Reading the interface between a minibinder and an EthD domain protein

The surface covered by this binder runs across helices and neighbouring strands of a bacterial EthD domain-containing protein. It offers a mixture of nonpolar side chains, charged groups and exposed backbone. The binder is a helical miniprotein of 66 residues that meets this surface mainly through its first helix.

The target sequence is: MTVYRLTVLYGHPKDPKAFDEYYETVHLPLARKMEGFTGWTIGKCEPLVAGDVPPYYMVVGLYAETRERIEEILATPAGQAAVADVPNFATGGAWFTYHEEKVEVPLTLG

The starting binder sequence is: QKEERARLFLQFFKIMRDIFARQGYSPELLRALDEIIDELPRHIDAGEFDAERFQALFEAAARKYQ

A model of the two together, with the target as the first chain:
Amino acid sequence: MTVYRLTVLYGHPKDPKAFDEYYETVHLPLARKMEGFTGWTIGKCEPLVAGDVPPYYMVVGLYAETRERIEEILATPAGQAAVADVPNFATGGAWFTYHEEKVEVPLTLG
Amino acid sequence: QKEERARLFLQFFKIMRDIFARQGYSPELLRALDEIIDELPRHIDAGEFDAERFQALFEAAARKYQ
Repeated sequence: MTVYRLTVLYGHPKDPKAFDEYYETVHLPLARKMEGFTGWTIGKCEPLVAGDVPPYYMVVGLYAETRERIEEILATPAGQAAVADVPNFATGGAWFTYHEEKVEVPLTLG
Repeated sequence: QKEERARLFLQFFKIMRDIFARQGYSPELLRALDEIIDELPRHIDAGEFDAERFQALFEAAARKYQ
């Protein structure tokens, strides 16, 4: 079984508190107007070894059945607004990449 | 700070241009976006980047040429 994912990697911002506040109070409300994703995950990065700084600050996954479906959602006005907002808070940079994921063990929540 | 933000806007325009091409949007929209993408580095280098202006140009092109 496979799924398709757009991954967004955020670099370490100059002001993590400002990043977090903007993301929660401005960016997410804009981004939530996008419809049609089959999954949406957000995770703050933690180091493998205590005291280390991980390569990235935060990782986001946006899931759909196909790359074409993700691109269709991003092409909508809501998608355009969400991507255009990234420069307003991503002071440590942002990287976007697509990939197909082979599901070896289904995610179990809850 | 302004330079970092400007580079992210350039990335945004490139991402949206590629998405629109794959979604079959009009050649006129693609040309308009290509002109913006081609001009932006010079404005960034000159310190003349106005994010709101270029975002408005993008939105106007997207509305006009769907």

All structures here are predictions, and every statement about binding is inferred from them rather than measured. Each candidate is made from the best design so far and compared with it, and its mutations, always in the binder, are kept only if it does better.

What happens when L8Q and M16I are made in the first helix? The model finds this candidate less likely to bind. In the starting design, Leu8 rests against the target's Pro87 and Ala90, and Met16 against its Gln80. The candidate cannot be placed reliably, so its contacts are unknown. Polar glutamine may suit that nonpolar patch poorly, but either mutation could be responsible.

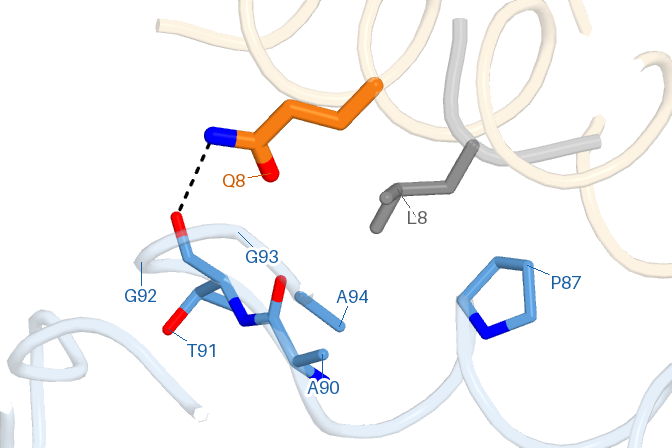
L8Q near target Pro87, Ala90 and Ala94, with the old side chain in gray, the new one in orange and target residues in blue. These views use one predicted model apiece and draw its polar contacts as dashes; the text counts only contacts that most of the models share.

How do R22T and Q23K fare, farther along that helix? Binding becomes less likely, by the model. Binder Arg22 forms salt bridges with target Glu68 and Glu71, despite lying near the positive Arg67, while binder Gln23 meets target Glu72. Threonine cannot supply those charge pairs, a plausible cost, although the new arrangement is too uncertain to confirm it.

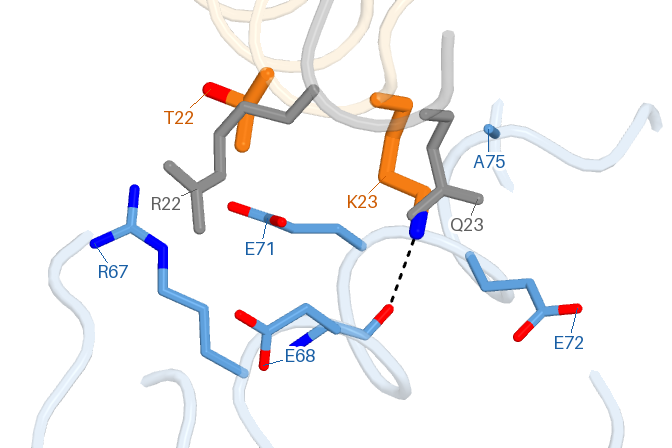
R22T and Q23K beside target Arg67, Glu68, Glu71 and Glu72.

What if Q23K is paired with I19M? This candidate is also predicted to be less likely to bind. Binder Ile19 sits among target Glu71, Leu74 and Ala75, where flexible methionine might fit less snugly. No dependable complex emerges, however, and Lys23, shared with the previous candidate, could equally be at fault.

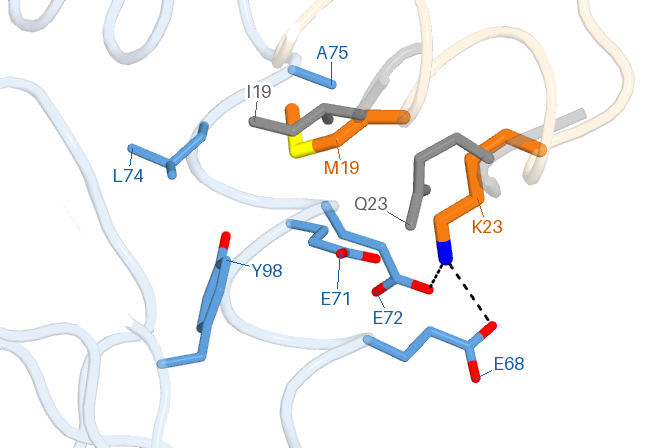
I19M and Q23K with target Glu71, Glu72, Leu74 and Ala75.

What follows from I15L together with I19K? The modelled chance of binding falls. Binder Ile15 originally lies against target Phe96, and binder Ile19 reaches target Leu74. Leucine changes the shape of one hydrophobic contact and lysine brings charge to the other. Either might hurt, but the candidate's position on the target is unresolved.

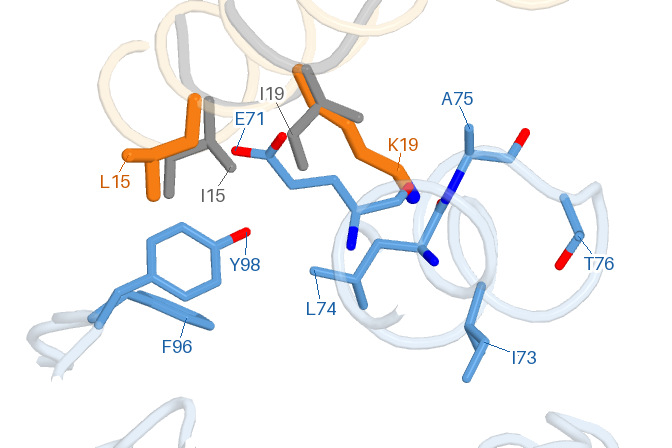
I15L and I19K laid onto the earlier design's pose, near target Glu71, Leu74, Ala75 and Phe96.

What does Y25R do, in the loop after the first helix? By the model, it makes the design far more likely to bind, and it is carried forward. Tyr25 only grazes target Ala75, and Arg25 has no consistent partner on the target. Elsewhere, binder Phe12 gains contact with target Gln80, and binder Gln23 forms a hydrogen bond to the backbone of target Glu71. Binder Ile19, Phe20 and Arg22 lose their packing against target Ala75, Gln80 and Glu71, respectively. These shifts do not readily explain so large a gain, though added positive charge may complement the target's glutamates from a distance.

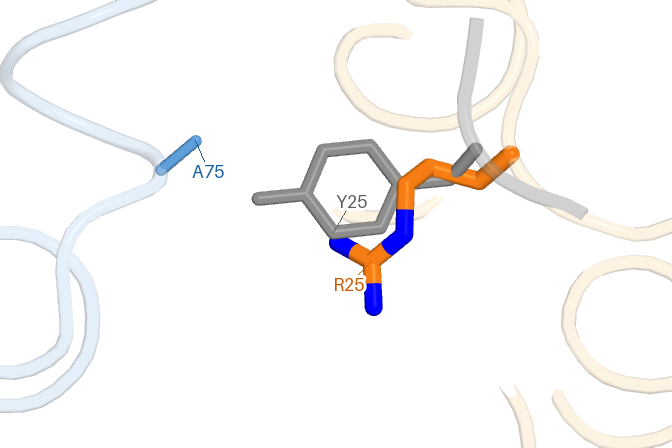
Y25R with target Ala75.

With Arg25 in place, how do L8I and I19L compare? The candidate is far less likely to bind, according to the model, and has no trustworthy placement. In the best design so far, Leu8 touches target Pro87, Ala90 and Ala94, while Ile19 touches target Glu71 and Leu74. Leucine and isoleucine differ only in branching, which suggests that shape matters at one or both sites.

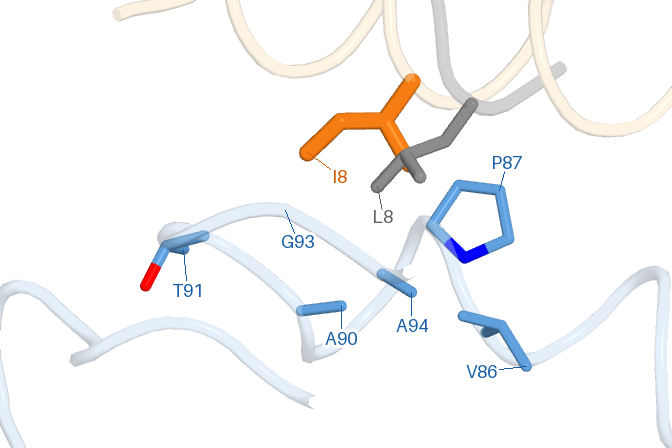
L8I near target Val86, Pro87, Ala90 and Ala94.

And L8W on its own? Predicted binding becomes far less likely. Leucine's contacts with target Pro87, Ala90 and Ala94 give way to an arrangement the model cannot settle. Here the loss belongs to binder position 8 alone, and a reasonable inference is that tryptophan's rigid double ring is too large for the site.

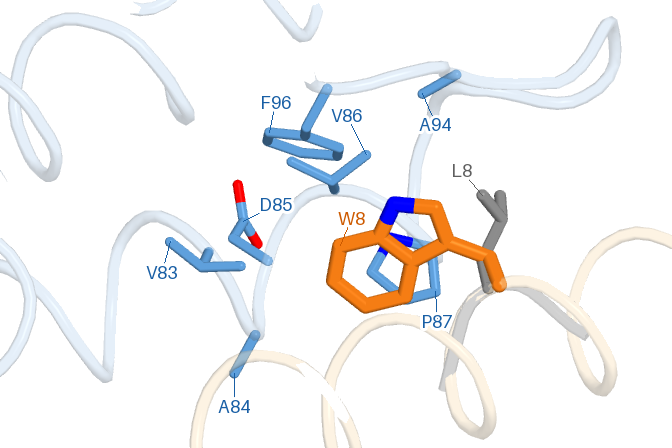
L8W laid onto the earlier design's pose, with target Val83, Val86, Pro87, Ala94 and Phe96.

What comes of F12I in the first helix and A62V in the third? The model rates this candidate more likely to bind, so both mutations stay. Phe12 lies against target Gln80, Val83 and Ala84, whereas Ile12 keeps Val83 and reaches Pro87 and Phe96. Binder Val62 brushes target Gln80, where alanine had no lasting contact. Binder Leu8 also trades target Ala90 for Val86, and binder Met16 eases away from Gln80. The more hydrophobic surroundings of Ile12 offer an explanation, but its effect is not separated from that of Val62.

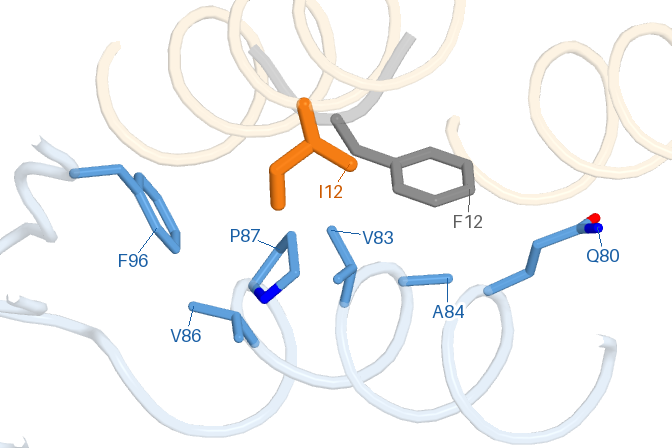
F12I among target Gln80, Val83, Ala84, Pro87 and Phe96.

Where do Q1N and L8V take this design? They leave it far less likely to bind, by the model. Gln1 lightly touches target Lys14, while Asn1 makes a backbone-to-backbone hydrogen bond with target Thr91. Val8 keeps target Pro87 and Ala94 but exchanges Val86 for Gly93. Binder Arg5 gains a hydrogen bond to the backbone of target Pro87, and binder Ile12 reaches Val86. Shorter valine may fill its site less well, though the contacts do not account for the size of the drop.

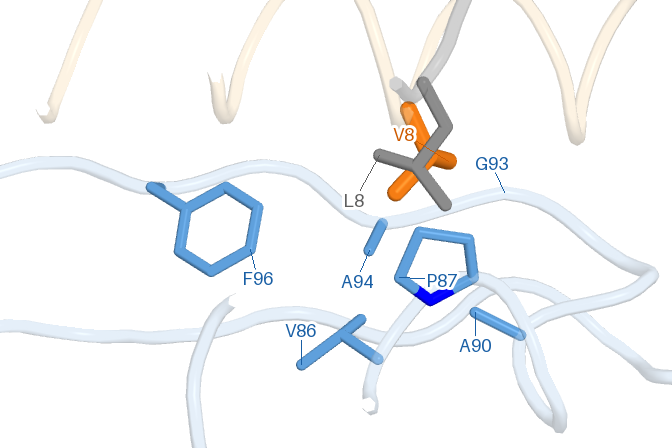
L8V with target Val86, Pro87, Gly93 and Ala94.

What is the effect of Q11M? The predicted likelihood of binding stays about the same, and glutamine is retained. Binder Gln11 forms a hydrogen bond to the backbone of target Ala94, whereas methionine leans against target Phe96. A nonpolar contact seems to compensate for a polar one.

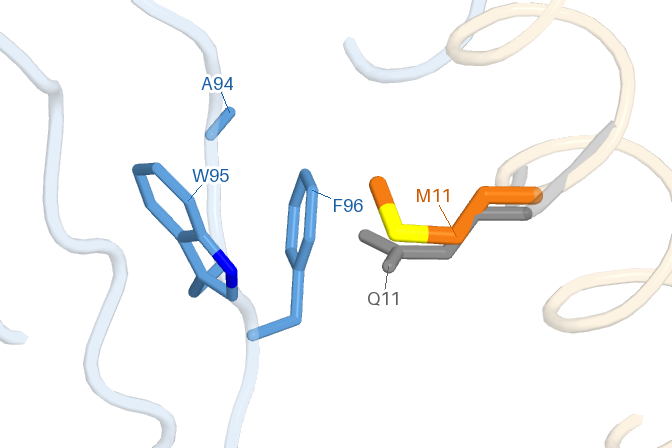
Q11M beside target Ala94, Trp95 and Phe96.

How about F9W with Q55T? The model makes binding far less likely. Phe9 rests on target Pro87, and Trp9 extends this contact to Ala84. In the binder's third helix, Thr55 loses glutamine's faint touch on that same alanine, while binder Arg5 gains a hydrogen bond to the Pro87 backbone. Nothing here clearly explains the loss, a reminder that added contact need not mean a better fit.

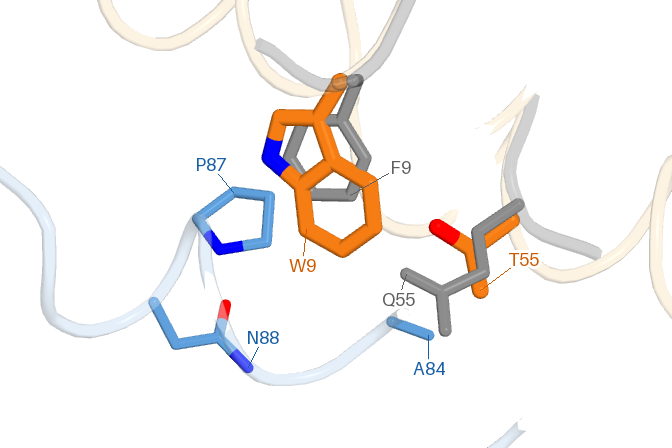
F9W and Q55T near target Ala84, Pro87 and Asn88.

What do Q1D and F9Q bring? This candidate is more likely to bind, by the model, and becomes the best design so far. Asp1, like glutamine before it, only skims target Lys14, and Gln9 makes lighter contact with target Pro87 than phenylalanine did. Binder Ile12 gains target Val86, while binder Gln11 loses its hydrogen bond to target Ala94. Aspartate may be attracted to the lysine, or glutamine may let the helix settle differently, but the pair cannot be disentangled.

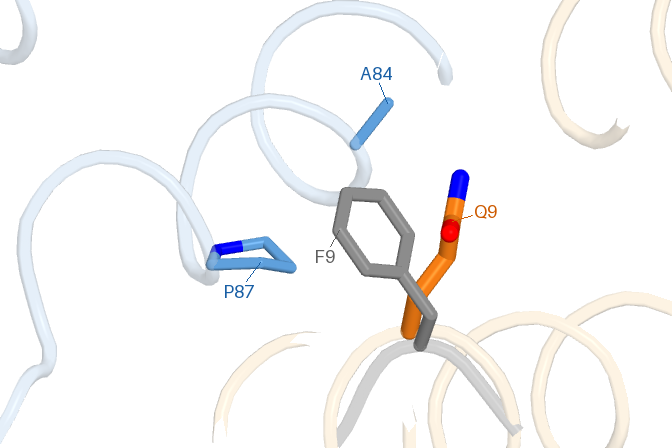
F9Q with target Ala84 and Pro87.

What does D45E do in the second helix? It leaves the modelled chance of binding essentially unchanged and is not kept. Neither side chain makes sustained contact with the target, and both are negative, so the interface probably feels little difference.

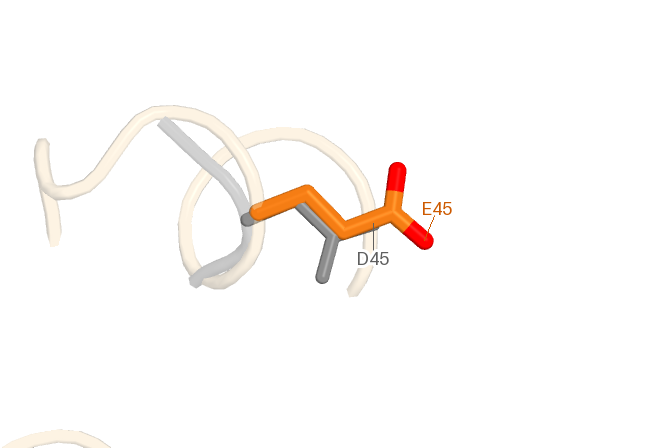
D45E on the binder, with no target residue close enough to be drawn.

How does the design respond to M16L and Q23L? The model judges it about as likely to bind, so neither is adopted. Met16 lies loosely near target Leu74, Ala75 and Gln80, while Leu16 settles against Gln80. Leu23 replaces the hydrogen bond to the backbone of target Glu71 with packing against Glu71 and Glu72. The gains and losses may roughly cancel.

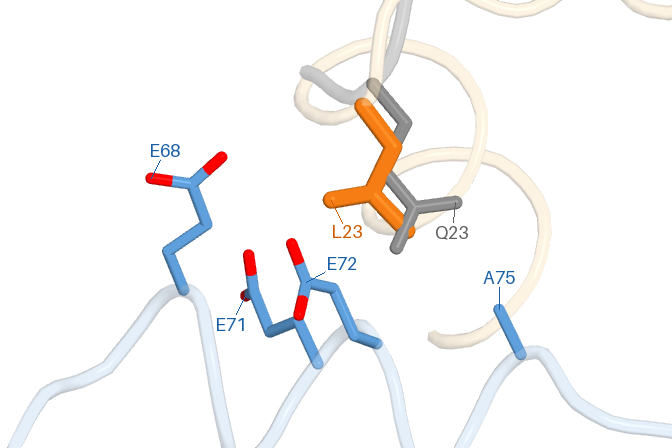
Q23L near target Glu68, Glu71, Glu72 and Ala75.

What happens with two valines, L8V and I19V? Binding is predicted to be less likely. Val8 retains target Val86, Pro87 and Ala94 and adds Gly93, but Val19 keeps only target Glu71, losing Leu74. Binder Glu4 gives up its salt bridge with target Lys14 and meets Gly93, while binder Gln11 regains its bond to target Ala94 and touches Phe96. The lost hydrophobic reach and charge pair may outweigh these additions.

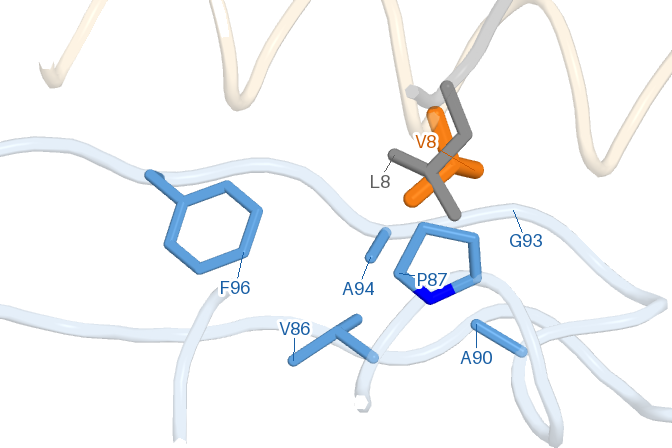
L8V beside target Val86, Pro87, Gly93 and Ala94.

And if L8I is combined with I19R? The candidate comes out far less likely to bind in the model, with no reliable position on the target. Before the change, Leu8 meets target Val86, Pro87 and Ala94, and Ile19 meets target Glu71 and Leu74. Arginine could in principle pair with the glutamate, but may sit poorly against the leucine. L8I also appeared in an earlier steep decline, so it remains a suspect.

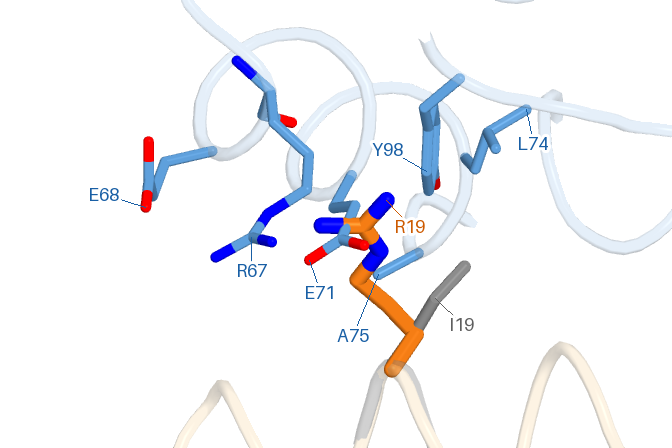
I19R laid onto the earlier design's pose, near target Arg67, Glu68, Glu71 and Leu74.

What is the result of L8F with F20L? By the model, the chance of binding drops. Phe8 keeps leucine's partners and adds target Ala90 and Gly93, and Leu20 preserves contact with target Ala75. Binder Ile12 loses target Val86, binder Met16 gains target Gln80, and binder Gln23 swaps its hydrogen bond for packing against target Glu71 and Glu72. Such scattered changes suggest a shift of the helix, which either mutation could cause.

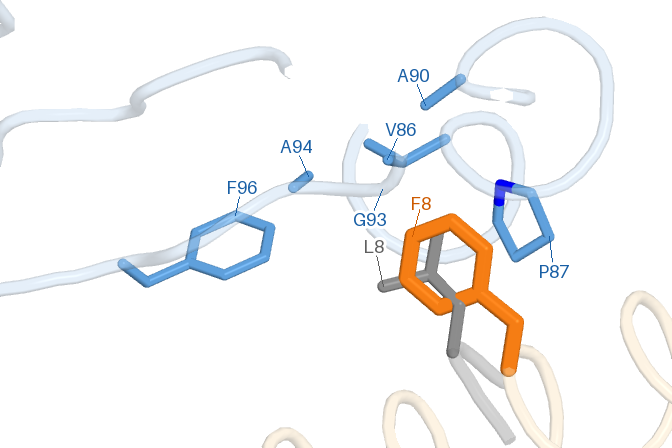
L8F among target Val86, Pro87, Ala90, Gly93 and Ala94.

How do the aromatic mutations M16F and Q23Y fare? They make predicted binding far less likely. Phe16 presses against target Leu74, Gln80 and Val83, where methionine made only light contacts. Tyr23 lies against target Glu68 and Glu71 and forms a hydrogen bond to Glu71, replacing glutamine's bond to its backbone. Meanwhile, binder Ile12 loses target Val86 and binder Phe20 loses target Ala75. The added bulk may gain contacts at its neighbours' expense.

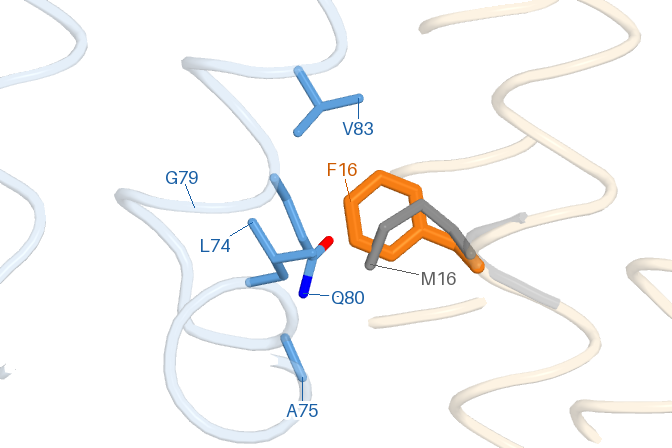
M16F with target Leu74, Ala75, Gln80 and Val83.

What about Q23R together with V62K? The model considers this candidate less likely to bind. Arg23 rests against target Glu72 without forming a salt bridge, and the hydrogen bond to the Glu71 backbone disappears. Lys62 turns valine's glancing contact with target Gln80 into packing and a hydrogen bond. The cause is unclear, since the Leu23 candidate lost the same backbone bond without an overall penalty.

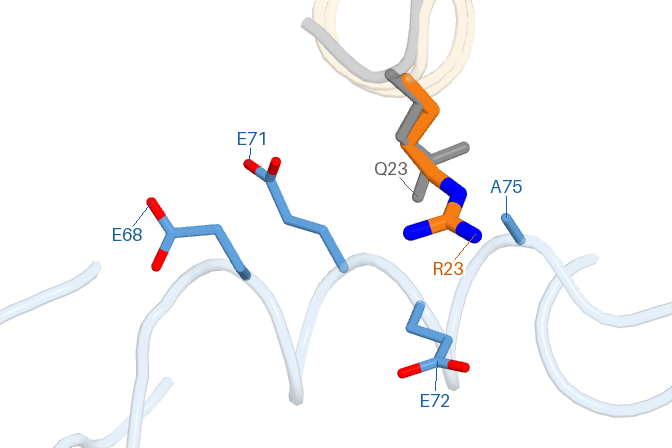
Q23R beside target Glu68, Glu71, Glu72 and Ala75.

The best design overall carries Q1D, F9Q, F12I, Y25R and A62V. By the model, it is far more likely to bind than the starting design, and its interface is predicted with confidence.

Its sequence is: DKEERARLQLQIFKIMRDIFARQGRSPELLRALDEIIDELPRHIDAGEFDAERFQALFEAAVRKYQ

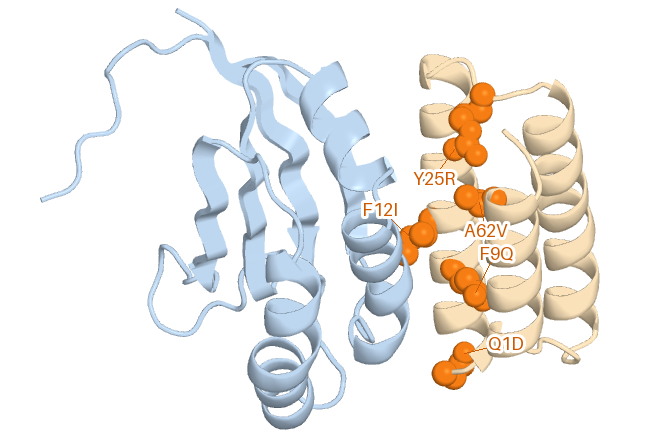
The whole final complex, with the target in pale blue, the binder in pale orange and side chains that differ from the start as orange spheres.

For this target, the predictions favor a helix with a row of medium-sized aliphatic side chains. Binder Leu8 covers target Val86, Pro87 and Ala94, and binder Ile12 covers target Val83, Val86, Pro87 and Phe96. The row continues with Ile15 on target Phe96 and Ile19 on target Glu71 and Leu74, flanked by the aromatic Phe20 on target Ala75. Every candidate that replaces Leu8 or Ile19 fares worse, although only L8W isolates one of those positions.

Polar interactions frame this row. At one end, binder Glu4 pairs with target Lys14, and binder Arg5 lies against target Pro87 and forms a hydrogen bond to Asn88. At the other, binder Arg22 pairs with target Glu71, whose backbone accepts a hydrogen bond from binder Gln23. Arginine in place of tyrosine at binder position 25 is the clearest single gain, despite having no stable contact, while position 11 accepts glutamine or methionine.

The predictions argue against tryptophan at binder position 8. With less certainty, because the mutations came in pairs, they also discourage charged or shorter side chains at 19, losing the arginine at 22, and adding aromatic bulk at 9, 16 or 23. They favor side chains that fit the nonpolar surface closely over those that simply touch more of it.